Designing a minibinder against protein-arginine-phosphatase

The target is protein-arginine-phosphatase from Vallitalea.

Target sequence: MKKIIFVCTGNTCRSPMAEALAYKSFIDNNIDIKVMSRGILVTFPSPASEYVVEVVEKDYPEIVKHTATIFTEDEVDDGTLVLTMTDRHKDYLHMKYPRIKKHVITLKEYLGDIGDITDPYGNSKDVYVKCAEDINLLISKLVFKIKDMEELS

Starting binder sequence: QDIFDEIEEIIARILFGGPSSREEAWEAIDKLKDLAEKMRDKEAKRFFKELIDQAEDFLSFFDDDDDPDFLREVMQELARQMVRILQ

In silico complex, binder last:
Amino acid sequence: MKKIIFVCTGNTCRSPMAEALAYKSFIDNNIDIKVMSRGILVTFPSPASEYVVEVVEKDYPEIVKHTATIFTEDEVDDGTLVLTMTDRHKDYLHMKYPRIKKHVITLKEYLGDIGDITDPYGNSKDVYVKCAEDINLLISKLVFKIKDMEELS
Amino acid sequence: QDIFDEIEEIIARILFGGPSSREEAWEAIDKLKDLAEKMRDKEAKRFFKELIDQAEDFLSFFDDDDDPDFLREVMQELARQMVRILQ
């Protein structure tokens, strides 16, 4: 595995937050996997949401340069894992891009969990902080899973 | 002017409640498509049309009216990006 792409709808809240948290955690754990994020519905290169920036900027300064970017299958090769925030995102990508179906799974499903990561947009900063805490717990599980796979190779 | 007022009214309804049904979402999309064709700003028109096409594609995959959270997520994202385009 060489690359992880996190996907949400607009690429301004959940997926750039997941990118930032994974980047920090992967560096802390000496994991050499590239992380990025994309959106399903993107026509304008919007910055990450202000509350996302406030939450993750200390650990991921590159968030201030983030611009929303549409997902395309061209970025998916054999070393790529696509982790969606919701089942609806996953199902859409499976139908639209059948070639990459085996590369696309929800973040929770990949880790043996059930459910979606809810969009914090339009809520208070506390909701964004809770979203970040929830994603960070999932990223910790992801790190453990990656480390376990590396020990078996 | 009157076109922008109509667009802003539709956007406001989406952001403050969103559609409660697939029919309401598609009605809003159809109205926005008609209004986008009347826009004189070529760059804004192009962004609107592209964004509407993406939303239609995303929504058309799911013919299920019993997921109002999904409809709201898609339509509110559409509306948010339209606001940024109109700046």

All structures and changes in binding described here are computed, not measured.

Trial 1. What is the binding consequence of changing the starting binder's leucine 78 to phenylalanine and arginine 80 to histidine? Prediction: A large decline. The binder's Arg80 forms a salt bridge with target Asp119 and rests against target Tyr121. Histidine, shorter and mostly uncharged, keeps only the tyrosine contact, while Phe78 merely grazes target Leu41. The lost bridge is a plausible cause, and the starting design remains the baseline.

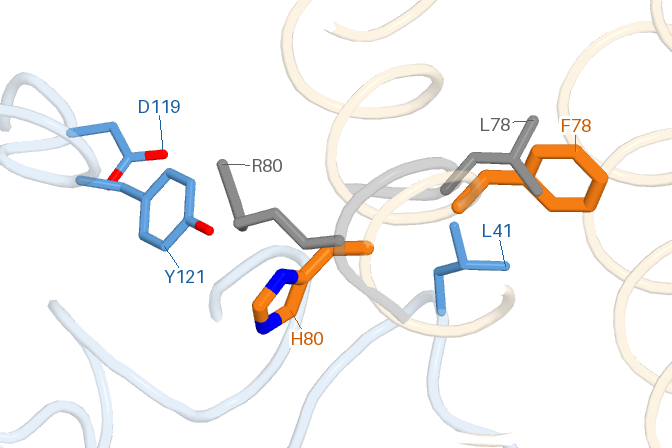
Arginine 80 to histidine and leucine 78 to phenylalanine near target Leu41, Asp119 and Tyr121, with old side chains gray, new ones orange and target residues blue. Dashes in these pictures mark polar contacts in a single prediction; the discussion ignores those that don't recur across predictions.

Trial 2. Do glutamine 54 to leucine and phenylalanine 61 to alanine weaken the interaction? Prediction: No, it tightens. At position 54, in the binder's third helix, leucine gives up a hydrogen bond to the backbone of target Val42 but keeps target Leu41 and reaches target Ile70, nonpolar partners that suit it. Ala61 still meets target Tyr92 but no longer Met95. Either mutation could supply the gain, and both enter the baseline.

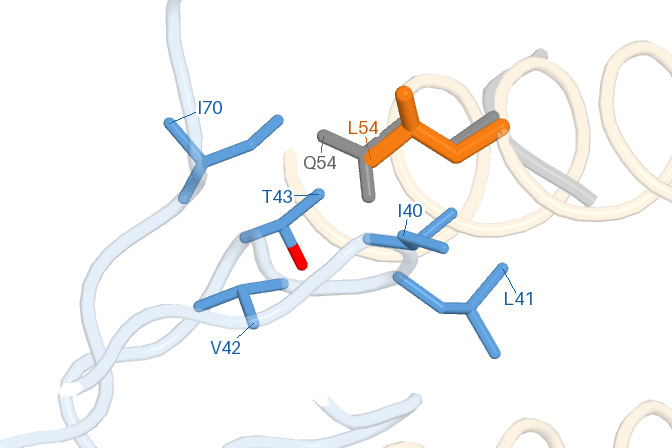
Glutamine 54 to leucine beside target Leu41, Val42 and Ile70.

Trial 3. Is the effect of alanine 61 to leucine with phenylalanine 62 to tyrosine enhancing, neutral or detrimental? Prediction: Detrimental. Phe62, in a binder loop, lies against target Arg88, Asp91, Tyr92 and Met95. Tyrosine hydrogen-bonds to Asp91 but loses Tyr92 and Met95, both of which the binder's Leu61 touches. The plain ring may fit this patch better, or leucine may crowd it. The baseline stays.

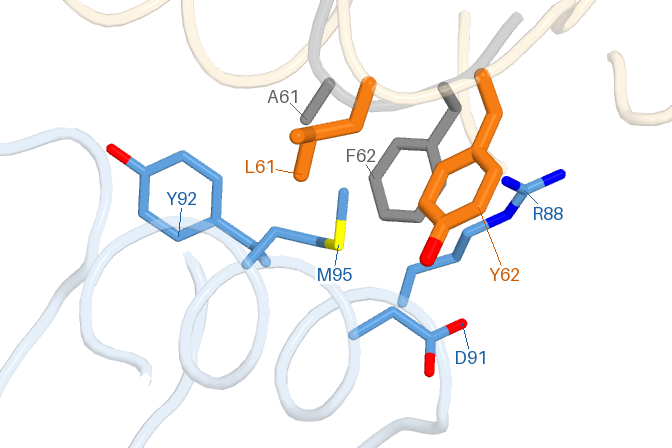
Phenylalanine 62 to tyrosine and alanine 61 to leucine with target Arg88, Asp91, Tyr92 and Met95.

Trial 4. How would binding shift with leucine 54 to phenylalanine, phenylalanine 62 to lysine, glutamate 73 to methionine and glutamine 81 to histidine? Prediction: It would likely weaken greatly. No reliable bound arrangement emerges, so the new contacts are unknown. In the baseline's fourth helix, Glu73 forms a salt bridge with target Arg14 and hydrogen-bonds to target Thr9 and His89, while Gln81 bonds to the target backbone at Leu41 and Thr43. Replacing these along with the nonpolar side chains at 54 and 62 probably removes too much, and none of it is kept.

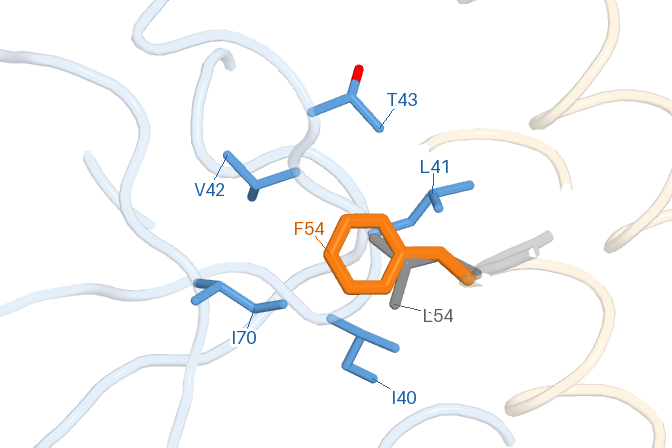
Leucine 54 to phenylalanine with target Leu41, Thr43 and Ile70.

Trial 5. Does mutating glutamate 50, alanine 55 and glutamate 73 to tyrosine, with arginine 80 to lysine, strengthen, weaken or preserve binding? Prediction: It weakens binding greatly, by this estimate. The binder's Tyr50 bonds to the backbone of target Val42, and its Tyr55 meets target Leu41. However, Tyr73 loses glutamate's links to target Thr9, Arg14 and His89, and Lys80 finds no stable partner despite its positive charge. These polar losses probably outweigh the additions, and the baseline is unchanged.

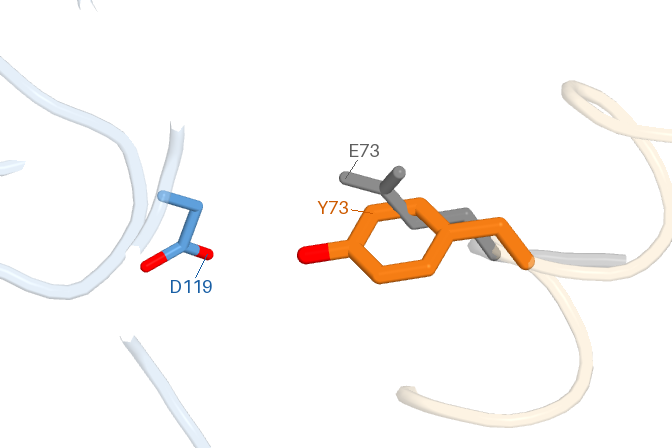
Glutamate 73 to tyrosine near target Asp119, with the old binder overlaid on the new pose.

Trial 6. Could aspartate 57 to leucine, alanine 61 to valine, phenylalanine 62 to alanine and phenylalanine 70 to aspartate give a tighter hold? Prediction: No, a much looser one. The binder's Leu57 and Val61 both touch target Tyr92, but its Ala62 loses all steady contact. Its Asp70 leaves target Arg88 and sits near the similarly charged target Asp116. Lost ring contacts and repulsion may both contribute, so the baseline stands.

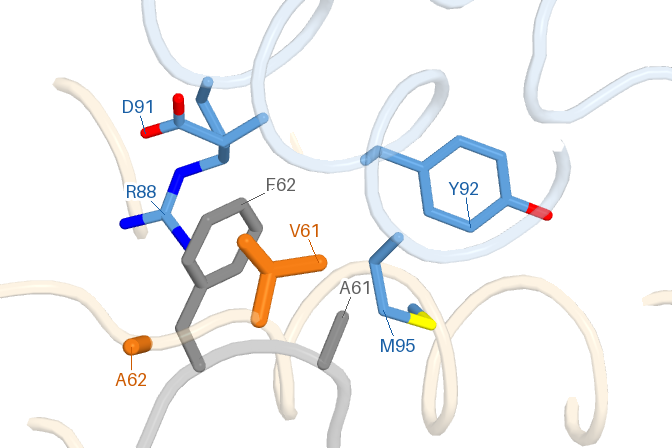
Alanine 61 to valine and phenylalanine 62 to alanine with target Arg88, Asp91, Tyr92 and Met95.

Trial 7. What is the binding consequence of phenylalanine 4 to glutamate, phenylalanine 47 to leucine, phenylalanine 48 to serine and aspartate 65 to glutamate? Prediction: An improvement. The binder's Phe47 touches target Thr43 and Phe44. Leu47 keeps only Thr43 but adds a hydrogen bond to it through the backbone, and binder Gln81 gains one to the backbone of Phe44. Binder positions 4 and 48 have no steady target contact before or after, and Glu65 loses a salt bridge to target Arg88. A better fit along the target's Thr43 loop may explain the gain, though no mutation is isolated. All four join the baseline.

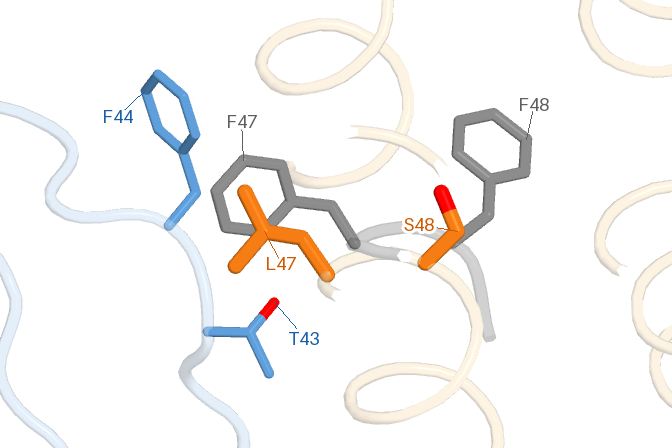
Phenylalanine 47 to leucine and phenylalanine 48 to serine with target Thr43 and Phe44.

Trial 8. Do glutamate 50 to lysine and aspartate 57 to glutamate weaken the interaction? Prediction: No, it is essentially unaffected. The binder's Asp57 only brushes target Tyr92, whereas the longer glutamate hydrogen-bonds to it and forms a salt bridge with target Lys96. Binder Lys50 settles against target Thr43. Meanwhile, binder Leu54 and Phe58 lose target Leu41 and His89 respectively, perhaps offsetting the gains. Neither mutation is kept.

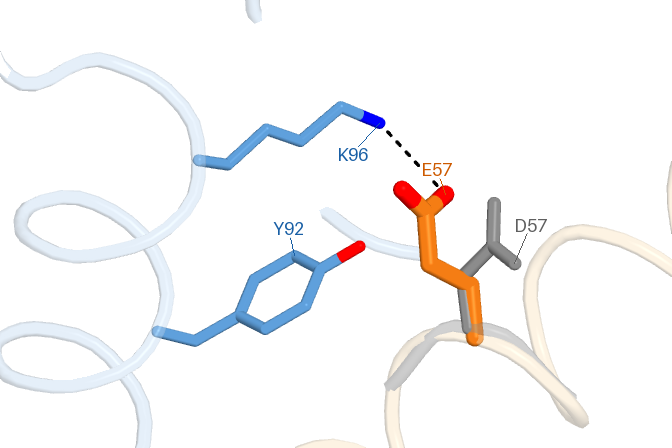
Aspartate 57 to glutamate beside target Tyr92 and Lys96.

Trial 9. How would you classify the effect of glutamate 50 to aspartate, phenylalanine 62 to arginine, glutamine 81 to lysine and isoleucine 85 to proline? Prediction: Strongly detrimental. The binder shifts position, and none of the new residues holds a steady target contact. Gone are the Phe62 ring contacts, Gln81's bonds to the target backbone and Ile85's contact with target Phe44. Arg62 may be unwelcome near target Arg88, and proline may distort the binder's helix end. The baseline is retained.

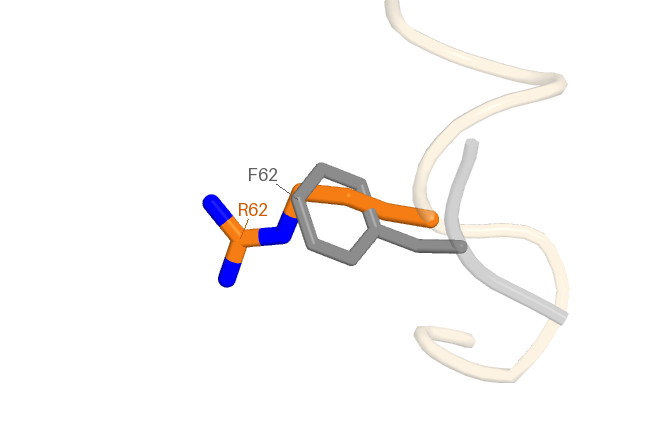
Phenylalanine 62 to arginine, with the old binder overlaid on the new pose and no target residue near enough to draw.

Trial 10. How would binding shift with aspartate 57 to glutamate and phenylalanine 70 to leucine? Prediction: It would probably change little. Binder Glu57 again engages target Tyr92 and Lys96, and binder Phe58 again loses target His89. Leucine at binder position 70 lies against target Arg88 as phenylalanine does, suggesting that this contact needs no aromatic ring. The baseline carries on unchanged.

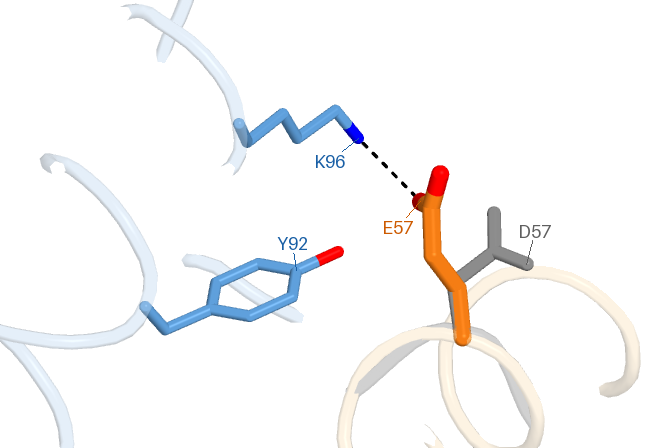
Aspartate 57 to glutamate with target Tyr92 and Lys96.

Trial 11. Do glutamate 50 to arginine, alanine 55 to glutamate, alanine 61 to valine and valine 74 to alanine strengthen, weaken or preserve binding? Prediction: They weaken it greatly, by this estimate. The binder's Ala55 sits against target Leu41, which Glu55 only skims and binder Leu51 now loses. Binder Val61 reaches target Met95 while Phe62 loses it. Arg50 meets target Thr43, and Ala74, like valine, hardly touches Leu41. Charge beside this nonpolar residue may be costly, but the contacts do not clearly explain so large a drop. The baseline stays.

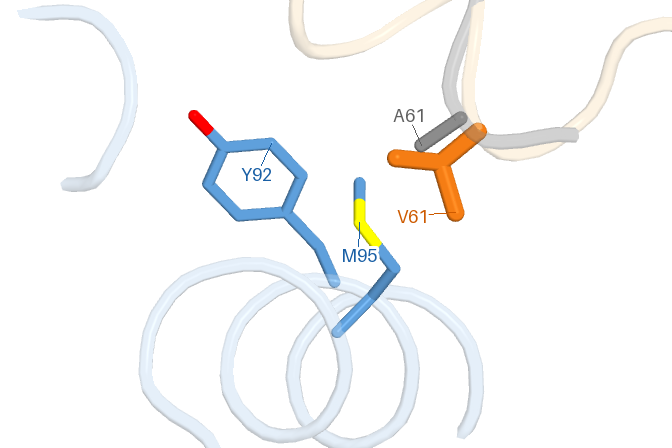
Alanine 61 to valine beside target Tyr92 and Met95.

Trial 12. Could aspartate 57 to glutamate and arginine 84 to lysine give a tighter hold? Prediction: No, the hold stays similar. The binder's Arg84 lies against target Phe44 and Pro47, and lysine keeps only Phe44. Binder Glu57 repeats its bonds to target Tyr92 and Lys96, again without net benefit, perhaps because exposed polar contacts compete with water. Neither mutation is carried forward.

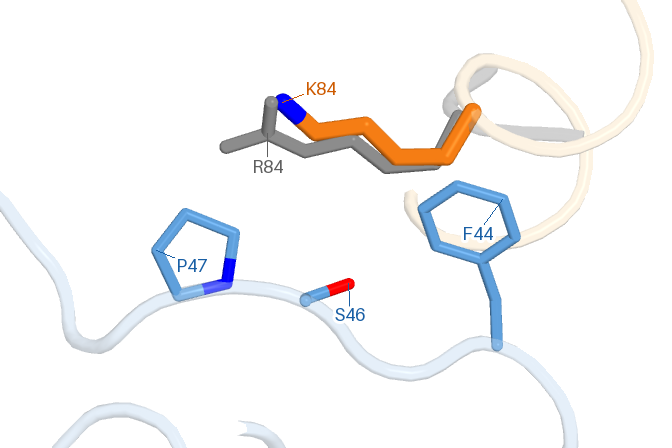
Arginine 84 to lysine near target Phe44, Ser46 and Pro47.

Trial 13. What is the binding consequence of leucine 47 to glutamine, leucine 54 to phenylalanine, phenylalanine 62 to tyrosine and arginine 80 to tryptophan? Prediction: A large decline. Binder Gln47 loses the hydrogen bond to target Thr43, and Phe54 trades target Leu41 for Thr43. Binder Tyr62 retains only target Arg88, while Trp80 cannot form the salt bridge with target Asp119. With losses spread across the interface, no single cause stands out. The baseline remains.

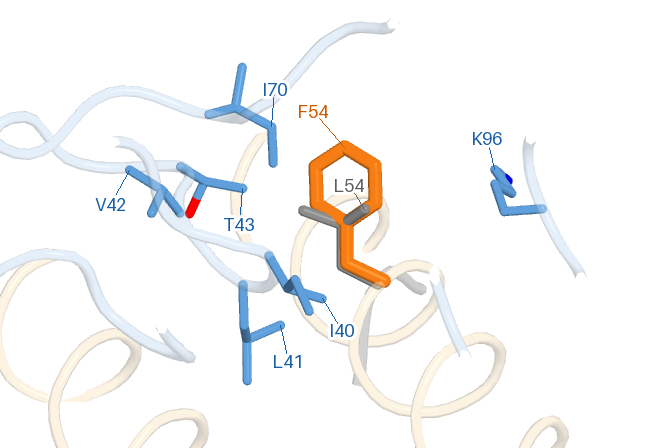
Leucine 54 to phenylalanine among target Leu41, Thr43 and Ile70.

Trial 14. Do phenylalanine 58 to tyrosine, phenylalanine 62 to tyrosine, phenylalanine 70 to histidine and arginine 84 to glutamate weaken the interaction? Prediction: Yes, severely. The binder's Phe58 nestles against target Ile40, His89 and Tyr92, and tyrosine exchanges all this for a hydrogen bond to target Arg88. Binder Tyr62 touches only Arg88, and His70 and Glu84 have no steady partners. Added polarity seems to suit these nonpolar contacts poorly, and the mutations are dropped.

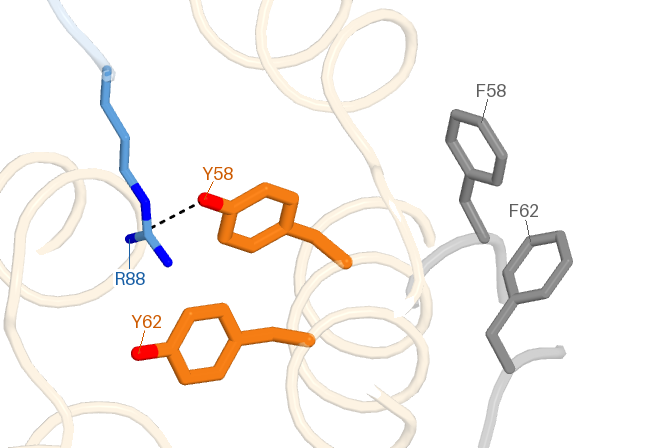
Phenylalanines 58 and 62 to tyrosine near target Arg88, with the old binder overlaid on the new pose.

Trial 15. Is the effect of phenylalanine 70 to tyrosine with arginine 84 to phenylalanine enhancing, neutral or detrimental? Prediction: Detrimental. Binder Tyr70 still touches target Arg88, and Phe84 keeps target Phe44 but loses Pro47. Lysine loses Pro47 too, without an evident penalty, so the contacts leave this decline unexplained. The baseline holds.

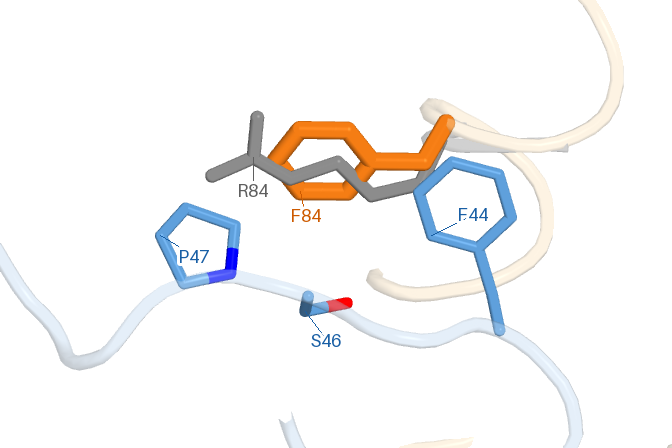
Arginine 84 to phenylalanine near target Phe44, Ser46 and Pro47.

Trial 16. How would binding shift with leucine 54 to methionine, alanine 61 to isoleucine, aspartate 64 to glutamate and phenylalanine 70 to tyrosine? Prediction: It would likely weaken greatly. Binder Met54 trades target Leu41 for Thr43. Binder Ile61 spreads over target Arg88, Asp91, Tyr92 and Met95, while Phe62 loses Met95, and Tyr70 bonds to target Asp116. The binder loop's salt bridges to Arg88 vanish at 64 and 67, with one appearing at 66. The new contacts may come at the expense of better ones, and the baseline is kept.

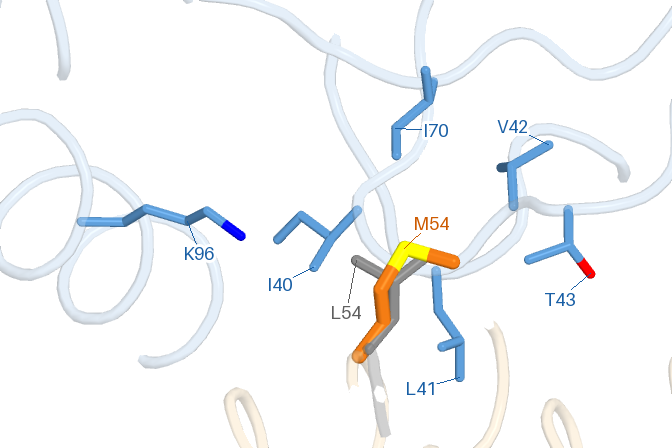
Leucine 54 to methionine among target Leu41, Thr43 and Ile70.

Trial 17. Do leucine 54 to asparagine, aspartate 57 to glutamate, alanine 61 to glutamate and valine 74 to isoleucine strengthen, weaken or preserve binding? Prediction: They weaken it greatly, by this estimate. Binder Asn54 hydrogen-bonds to target Thr43 but abandons Leu41 and Ile70, and binder Leu47 loses Thr43. Binder Glu61 moves from target Tyr92 to Met95, while Glu57 and Ile74 make only glancing contacts. Polar side chains at 54 and 61 are plausible causes. The baseline stays.

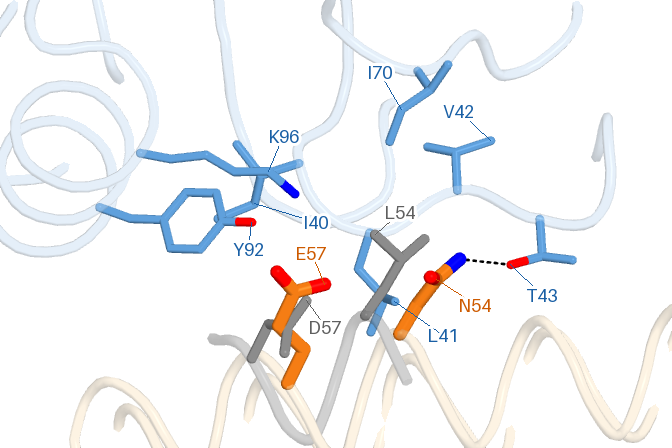
Leucine 54 to asparagine and aspartate 57 to glutamate with target Leu41, Thr43, Ile70, Tyr92 and Lys96.

The best design overall comes from trial 7 and includes the mutations of trial 2. It is predicted to bind far better than the start, with a confidently modelled interface.

Final binder sequence: QDIEDEIEEIIARILFGGPSSREEAWEAIDKLKDLAEKMRDKEAKRLSKELIDLAEDFLSAFDDEDDPDFLREVMQELARQMVRILQ

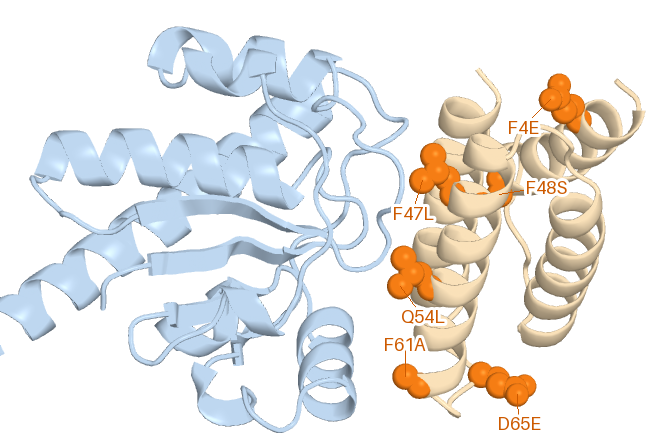
The whole final complex, with the target pale blue, the binder pale orange and side chains that differ from the start as orange spheres.

What does this target want from a binder? The predictions favor compact nonpolar side chains along the target's Leu41 to Thr43 stretch: leucine at binder positions 47, 51 and 54, and alanine at 55. Around target Tyr92, they favor phenylalanine at binder positions 58 and 62, with a small alanine at 61. Target Arg88 pairs with binder Asp64 and Asp67 and accepts phenylalanine or leucine at binder position 70.

The binder's fourth helix supplies key polar contacts: Glu73 for target Arg14, Thr9 and His89, Arg80 for target Asp119, and Gln81 for the target backbone. Its Glu77 lies against target Thr9, Gly10 and Leu41, while Arg84, or lysine there, joins Ile85 in covering target Phe44.

The predictions argue against replacing binder Phe62, Glu73, Arg80 or Gln81, enlarging position 61, or adding polarity at 54, 58 or 70, and they show no net gain from glutamate at 57. Because every trial combines mutations, these preferences are inferences from patterns across the designs.